# Minibinder design review: an AbrB family regulator

The target is an AbrB family transcriptional regulator from Thermoprotei.

Target sequence: MKIREIVKVDSKGRITIPLVIREALDIREGMNVLLIADTSKKEVIVSPISQEAQLLEIEFEMEDRPGALAEVVSELARQGVDMIITRCTALKRGETAECLVVADVSKSTITTEKELEKLLNRLEPIRMVKVRSFQKSL

Starting binder sequence: MSELEERGKKIPGVEVTIESEEREDEDGEPYTAITLLIRRKGSPYRKSIYLEGKWAFDELKMLYPTILKFLDEAIERAEQ

Structure prediction before any mutation:
Amino acid sequence: MKIREIVKVDSKGRITIPLVIREALDIREGMNVLLIADTSKKEVIVSPISQEAQLLEIEFEMEDRPGALAEVVSELARQGVDMIITRCTALKRGETAECLVVADVSKSTITTEKELEKLLNRLEPIRMVKVRSFQKSL
Amino acid sequence: MSELEERGKKIPGVEVTIESEEREDEDGEPYTAITLLIRRKGSPYRKSIYLEGKWAFDELKMLYPTILKFLDEAIERAEQ
Repeated sequence: MKIREIVKVDSKGRITIPLVIREALDIREGMNVLLIADTSKKEVIVSPISQEAQLLEIEFEMEDRPGALAEVVSELARQGVDMIITRCTALKRGETAECLVVADVSKSTITTEKELEKLLNRLEPIRMVKVRSFQKSL
Repeated sequence: MSELEERGKKIPGVEVTIESEEREDEDGEPYTAITLLIRRKGSPYRKSIYLEGKWAFDELKMLYPTILKFLDEAIERAEQ
């Protein structure tokens, strides 16, 4: 079932998530949410996250072939990296796939951007990778 | 795909959703968009996988053993 609500952005750029949506998604006061904006589609995904998570954003390009993503996923899993969100889209020509992974590294020995970039750059299907951290609001 | 949804229904409090759509790009070439969501009922936390491209089903098949293992472990815990 899809819930649809219209809300107004206030003078400080805030919106209130309507109660009906918060109840449907089990979102409670004090929880953190991750916002992922797709500027080309002008859309934002709102995803609840645990306060214990240590999140990194992994952007990468890889060969667009069967098994390429599975190789990347297997290596991340082997290192204890938990993938919360994985989004992969093939480029128009079908030669390169572009992927975004939001990863929780709280249970991994690999916890920094540079360590993760180094790990992934060793994988054959990887053509480019950039890892960034998220800043929490103060 | 329906197998993952059927296994999910056997786990009390676990929901698995798989949706697929056939689309065409700007040049009329077909491709598939697949969304997989896994969560426990009453939890706001979920895992999502979105695959888009002509090999989206093949990529999902390559990931399938890992997804099945996760579901089987959840079934074992629910039966205890």

All structures and binding outcomes here are computational predictions, and none has been measured.

## Round 1

The binder takes two swaps, R to Y at position 46 and E to Q at position 59. The calculation favors the pair, and this design becomes the reference, the base for further swaps.

Y46, on the binder's third strand, only grazes the target, as the arginine did. On its second helix, Q59 trades packing and backbone hydrogen bonds around target G67 and L69 for a hydrogen bond to the backbone of target R65. These contacts do not clearly explain the gain.

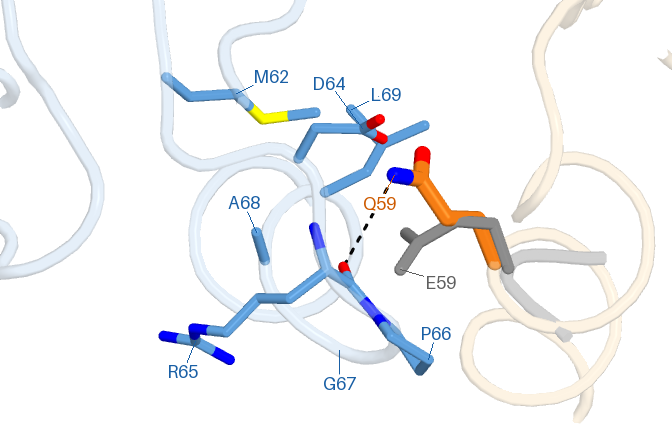
E to Q at position 59 beside target R65, G67 and L69, with the old side chain gray, the new one orange and target residues blue. In every panel, a dashed line is a polar contact in that particular model; some don't hold up in repeat predictions, and the text doesn't count them.

## Round 2

Swapping I to L at position 49, F to M at position 70 and Q to D at position 80 leaves predicted binding about level. The reference stays.

Leucine rests on target T86 just as its isomer did, and binder positions 70 and 80 make no lasting contact before or after. Binder Q59 loses its bond to target R65 at no evident net cost.

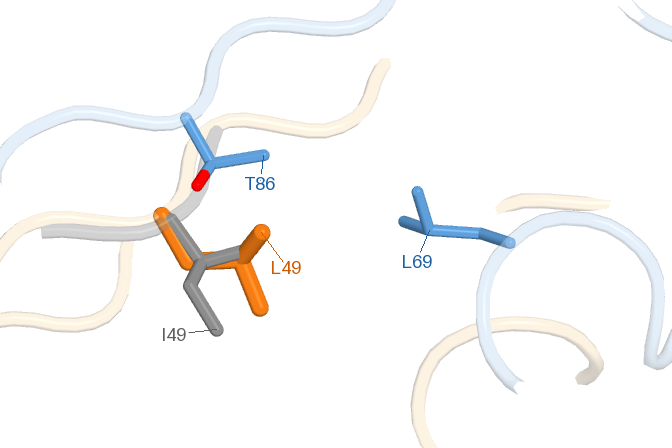
I to L at position 49, with target L69 and T86.

## Round 3

This round combines Y to K at position 45, W to F at position 55, Q to R at position 59 and T to V at position 66. The result is a poorer predicted binder and is dropped.

Binder K45 keeps only target S50 from the tyrosine's broad footprint. Binder F55, lacking the indole NH, loses the hydrogen bond to the backbone of target D64. Those losses may outweigh the new salt bridge from binder R59 to D64. Binder position 66 moves from target V73 to S74.

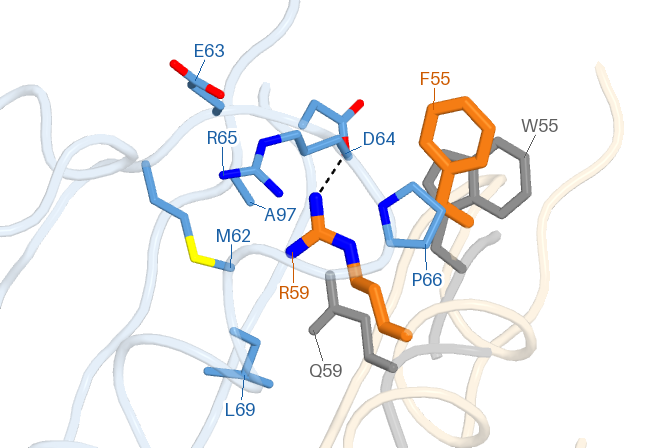
Q to R at position 59 and W to F at position 55, near target D64, R65 and P66.

## Round 4

The swaps are P to L at position 44, L to R at position 51, D to N at position 58 and L to V at position 63. They are strongly disfavored by the calculation, and none is kept.

No reliable bound arrangement emerges. In the reference, binder L51 lies against target L69 and C88, and binder L63 against target L69, A70 and V73. Forcing a charge into that nonpolar patch is a plausible cause, though it is not isolated.

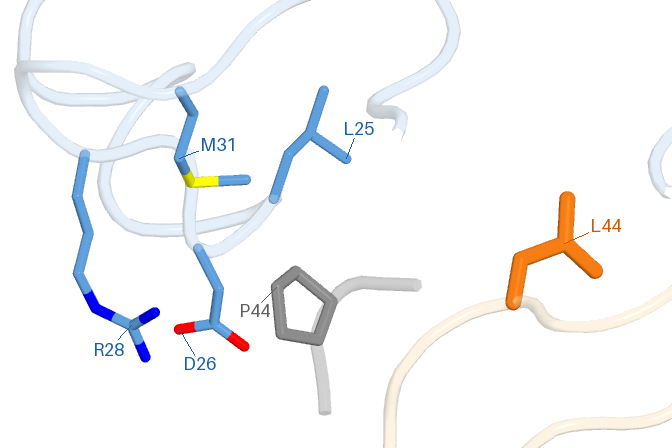
P to L at position 44, overlaid on the reference pose near target D26 and M31.

## Round 5

With Y to F at position 31, Y to W at position 45, Y to P at position 46 and F to E at position 70, the design is a far poorer predicted binder. The reference holds.

Binder positions 31 and 45 release target L91 and M31 respectively, and binder E52 loses its backbone pairing with target A90. Proline has no amide hydrogen and fits strands badly, so binder P46 may disturb the strand that pairs with the target.

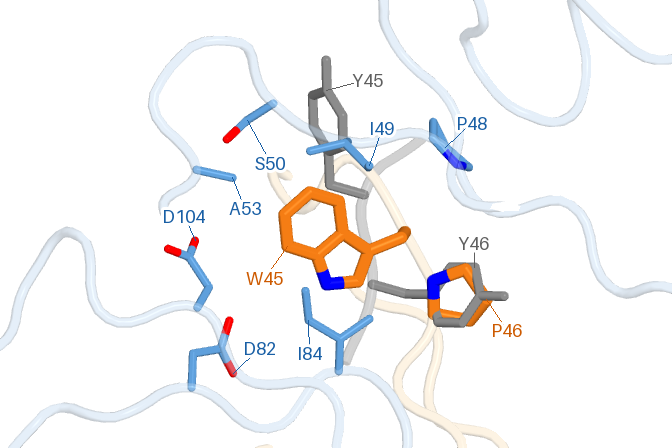
Y to W at position 45 and Y to P at position 46, with target P48, I49, S50 and I84.

## Round 6

Next come Y to M at position 31, Y to R at position 45, L to D at position 63 and T to S at position 66. The calculation disfavors the set, which is discarded.

The binder shifts, and its positions 31, 45 and 66 all shed contacts. Its D63 hydrogen-bonds to the backbone of target G67 but abandons target L69 and V73, nonpolar side chains that probably make poor partners for a carboxylate.

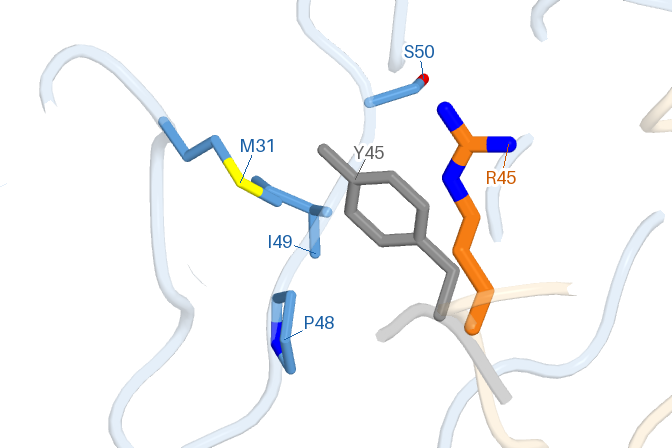
Y to R at position 45, beside target M31, P48, I49 and S50.

## Round 7

Y to V at position 31, I to V at position 49 and L to K at position 63 give a poorer predicted binder, so the reference is unchanged.

Binder V31 loses target L91, while binder V49 still meets target T86. Binder K63, like the aspartate, gives up target L69 and V73. Losing the same packing with either charge suggests that this position needs a hydrophobic side chain.

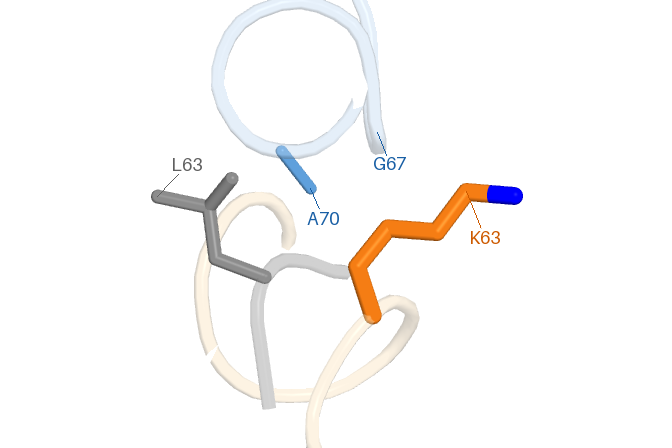
L to K at position 63 near target G67 and A70, with the old binder overlaid on the new pose.

## Round 8

The binder receives Y to F at position 31, Y to K at position 45, S to D at position 48 and E to R at position 52. The calculation has no clear preference, and the reference remains.

Binder D48 and R52 preserve the strand pairing, which runs through backbone atoms. New salt bridges, from binder D48 to target R87 and binder D27 to target K92, may offset lost packing at binder positions 31 and 45 and the approach of binder K45 to the like-charged target K107. Neither tyrosine appears essential.

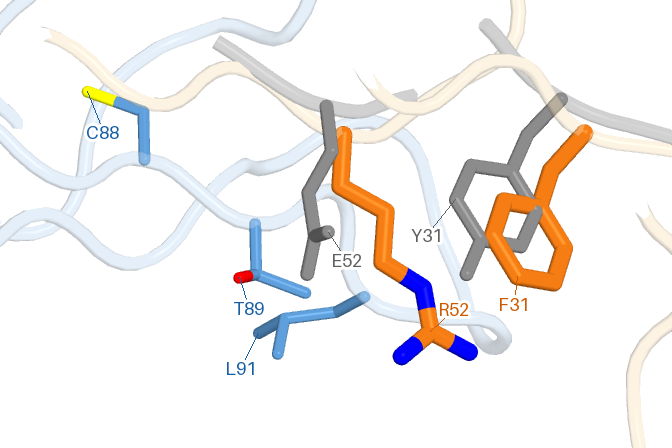
E to R at position 52 and Y to F at position 31, with target C88, T89 and L91.

## Round 9

S to Y at position 48 is paired with K to P at position 54. The pair is disfavored by the calculation and set aside.

Binder Y48 keeps its backbone pairing and adds contacts with target I85 and R87, and binder P54 reaches target R93. Binder Q59 loses its bond to target R65, but that also happens in level rounds, so the contacts leave the decline unexplained.

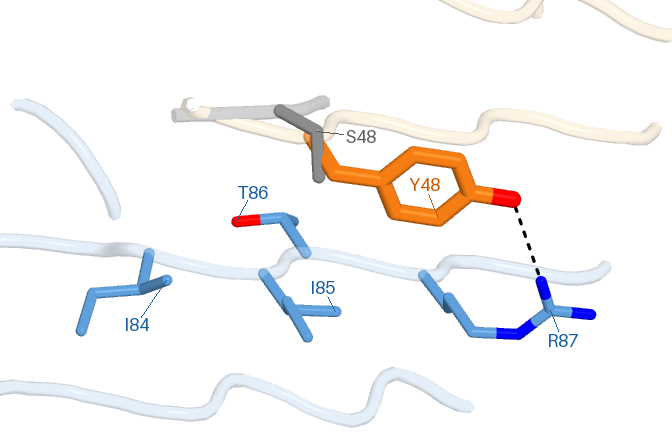
S to Y at position 48, along target I84, I85, T86 and R87.

## Round 10

S to Y at position 48 now comes with I to V at position 49 and T to I at position 66. This is a better predicted binder and becomes the reference.

Here binder Y48 lies against target I45 and I85, a more hydrophobic setting than in round 9. Binder V49 retains target T86, and binder I66 meets target A70 and S74 in place of V73. Added nonpolar packing may explain the gain, but the tyrosine evidently does not guarantee one.

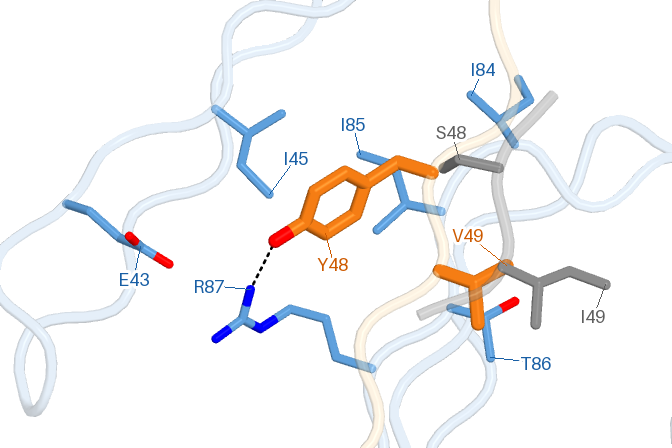
S to Y at position 48 and I to V at position 49, near target I45, I85 and T86.

## Round 11

Swapping P to I at position 44 and W to Y at position 55 yields a poorer predicted binder, which is not carried forward.

Binder I44 keeps target P48 but loses D26 and M31. Binder Y55 still covers the target's D64 to P66 loop, without tryptophan's hydrogen bond to the D64 backbone. Either loss could contribute.

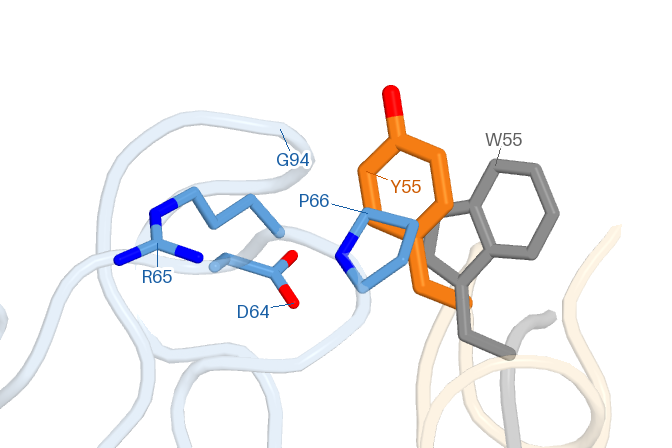
W to Y at position 55, against target D64, R65 and P66.

## Round 12

The swaps are K to P at position 54, M to R at position 62 and L to M at position 63. Favored by the calculation, all three enter the reference.

Local changes are modest: binder P54 only brushes the target, R62 keeps target P66 but loses G67, and M63 preserves leucine's hold on target L69 and V73. The benefit may be indirect, since binder Q59, I66 and F70 gain packing on target L69, V73 and G80 respectively.

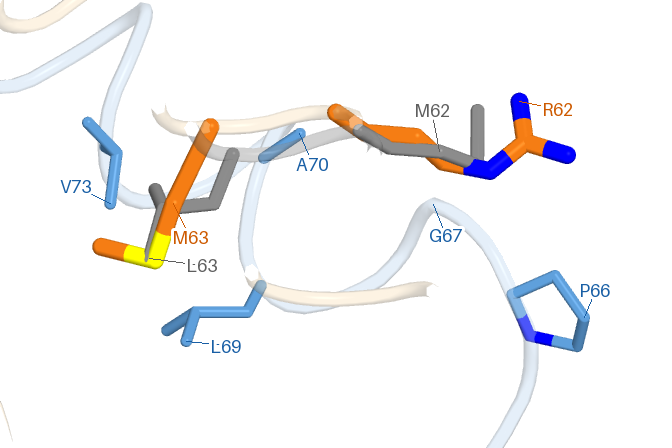
L to M at position 63 and M to R at position 62, with target P66, L69 and V73.

## Round 13

This round tries E to Y at position 29, W to Y at position 55 and F to W at position 70. The calculation disfavors them, and the reference stands.

Binder Y29 gains target R93, but binder Y55 again lacks the bond to target D64. The bulkier binder W70 keeps target D82 while losing A77, G80 and V81, and binder Y46 also loses contacts. Together these losses probably outweigh the additions.

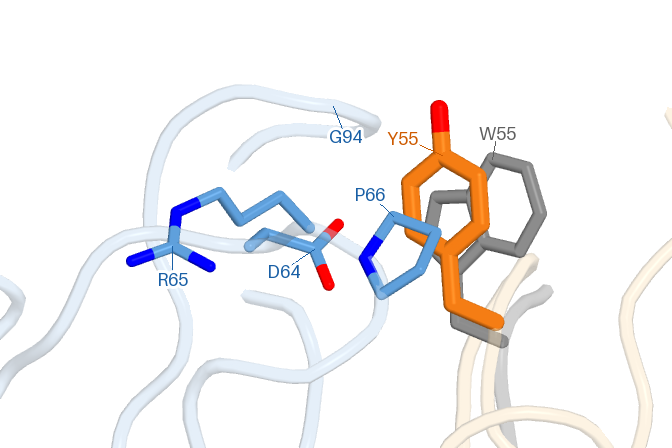
W to Y at position 55, with target D64, R65, P66 and G94.

## Round 14

Y to F at position 46, K to M at position 47, Q to W at position 59 and F to M at position 70 make a better predicted binder, the new reference.

Binder W59 keeps a hydrogen bond to the backbone of target R65 while its large ring packs among target M62, L69, C88 and A97. Binder F46, with no hydroxyl to satisfy, settles against target I36 and I45, and binder M70 lies on target A77 and M83. This hydrophobic burial plausibly outweighs the lost salt bridge from binder K47 to target D82.

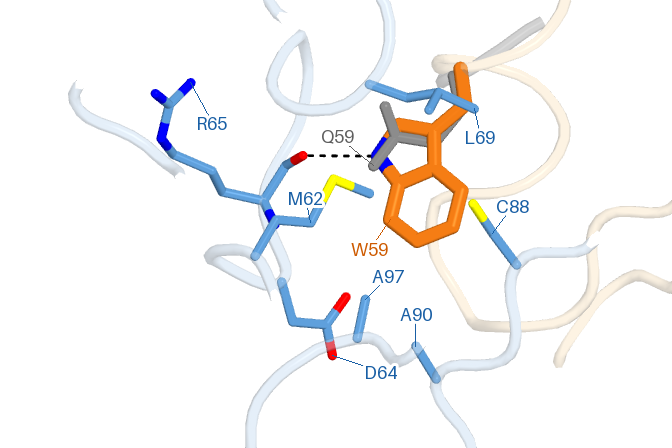
Q to W at position 59, among target M62, R65, L69, C88 and A97.

## Round 15

With F to Y at position 46, M to K at position 47 and W to Y at position 55, predicted binding is about the same. The reference is retained.

Binder Y46 leaves target I36 and I45, and binder Y55 loses the bond to target D64. Binder K47 restores the salt bridge to target D82 and bonds to the backbone of target M83, which may compensate.

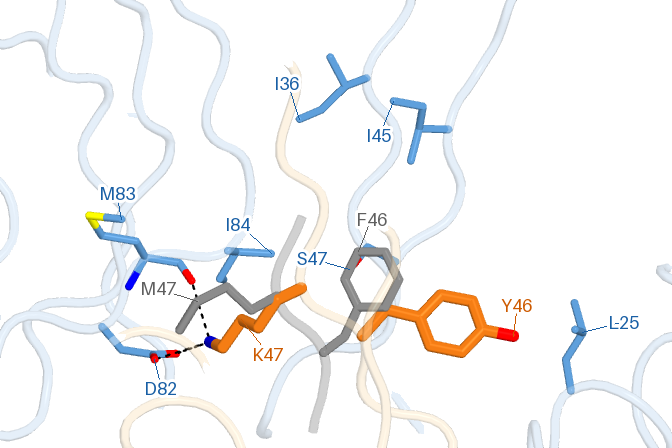
F to Y at position 46 and M to K at position 47, near target I36, I45, D82 and M83.

## Round 16

P to I at position 44 joins F to Y at position 46 and M to K at position 47. The set is neither favored nor disfavored, so the reference stays.

Binder I44 rests on target P48 and S50, binder Y46 hydrogen-bonds to target S47, and binder K47 again pairs with target D82. Two level results with positions 46 and 47 reverted suggest that round 14 owes more to binder W59, M70 or both.

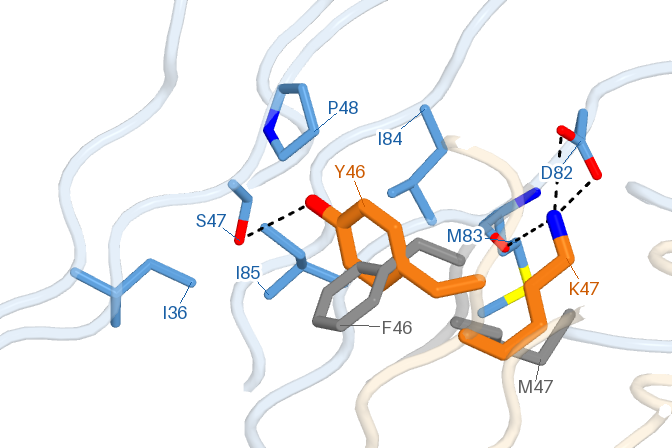
F to Y at position 46 and M to K at position 47, with target S47, D82, M83 and I84.

## Round 17

The binder takes S to T at position 43, W to Y at position 55 and W to E at position 59. It is a poorer predicted binder, and the swaps are dropped.

Binder E59 hydrogen-bonds to the target backbone from G67 to A70, at the start of a helix, where a negative charge is usually welcome. However, it gives up target M62, C88 and A97, while binder T43 adds only a glancing contact. Burial at position 59 may be worth more than those bonds, though the swap at position 55 clouds the comparison.

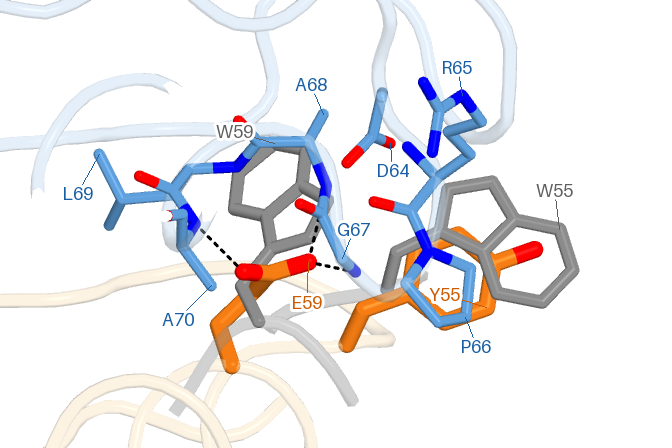
W to E at position 59 and W to Y at position 55, along target D64 to A70.

## The resulting design

The best design is the reference from round 14, a far better predicted binder than the start, with a confidently modelled interface. Its changed residues are F46, M47, Y48, V49, P54, W59, R62, M63, I66 and M70.

Final sequence: MSELEERGKKIPGVEVTIESEEREDEDGEPYTAITLLIRRKGSPYFMYVYLEGPWAFDWLKRMYPIILKMLDEAIERAEQ

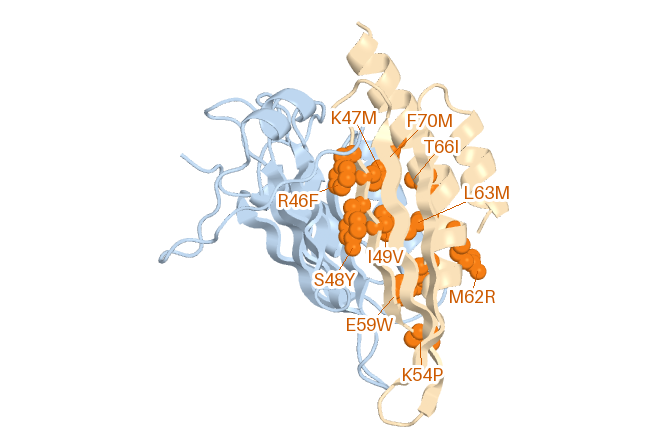
The whole final complex, with the target pale blue, the binder pale orange and side chains that differ from the start as orange spheres.

## What this target wants

The predictions favor a binder strand whose positions 48, 50 and 52 pair with the backbone of target I84, T86, C88 and A90. That pairing survives varied side chains at 48 and 52. Binder positions 46 and 47 do about equally well as nonpolar F and M or as more polar Y and K.

Beside the strand, they favor hydrophobic cover for target L69 and its surroundings: leucine at binder position 51, tryptophan at 59, and methionine or leucine at 63. Binder I66 and M70 extend that cover along the target helix. At binder position 55, tryptophan is the safest choice, as the only residue tried that both covers the target's loop and bonds to its D64 backbone.

The calculation disfavors designs with a charge at binder position 51 or 63, or proline at 46. Because swaps always come in groups, each of these preferences remains an inference.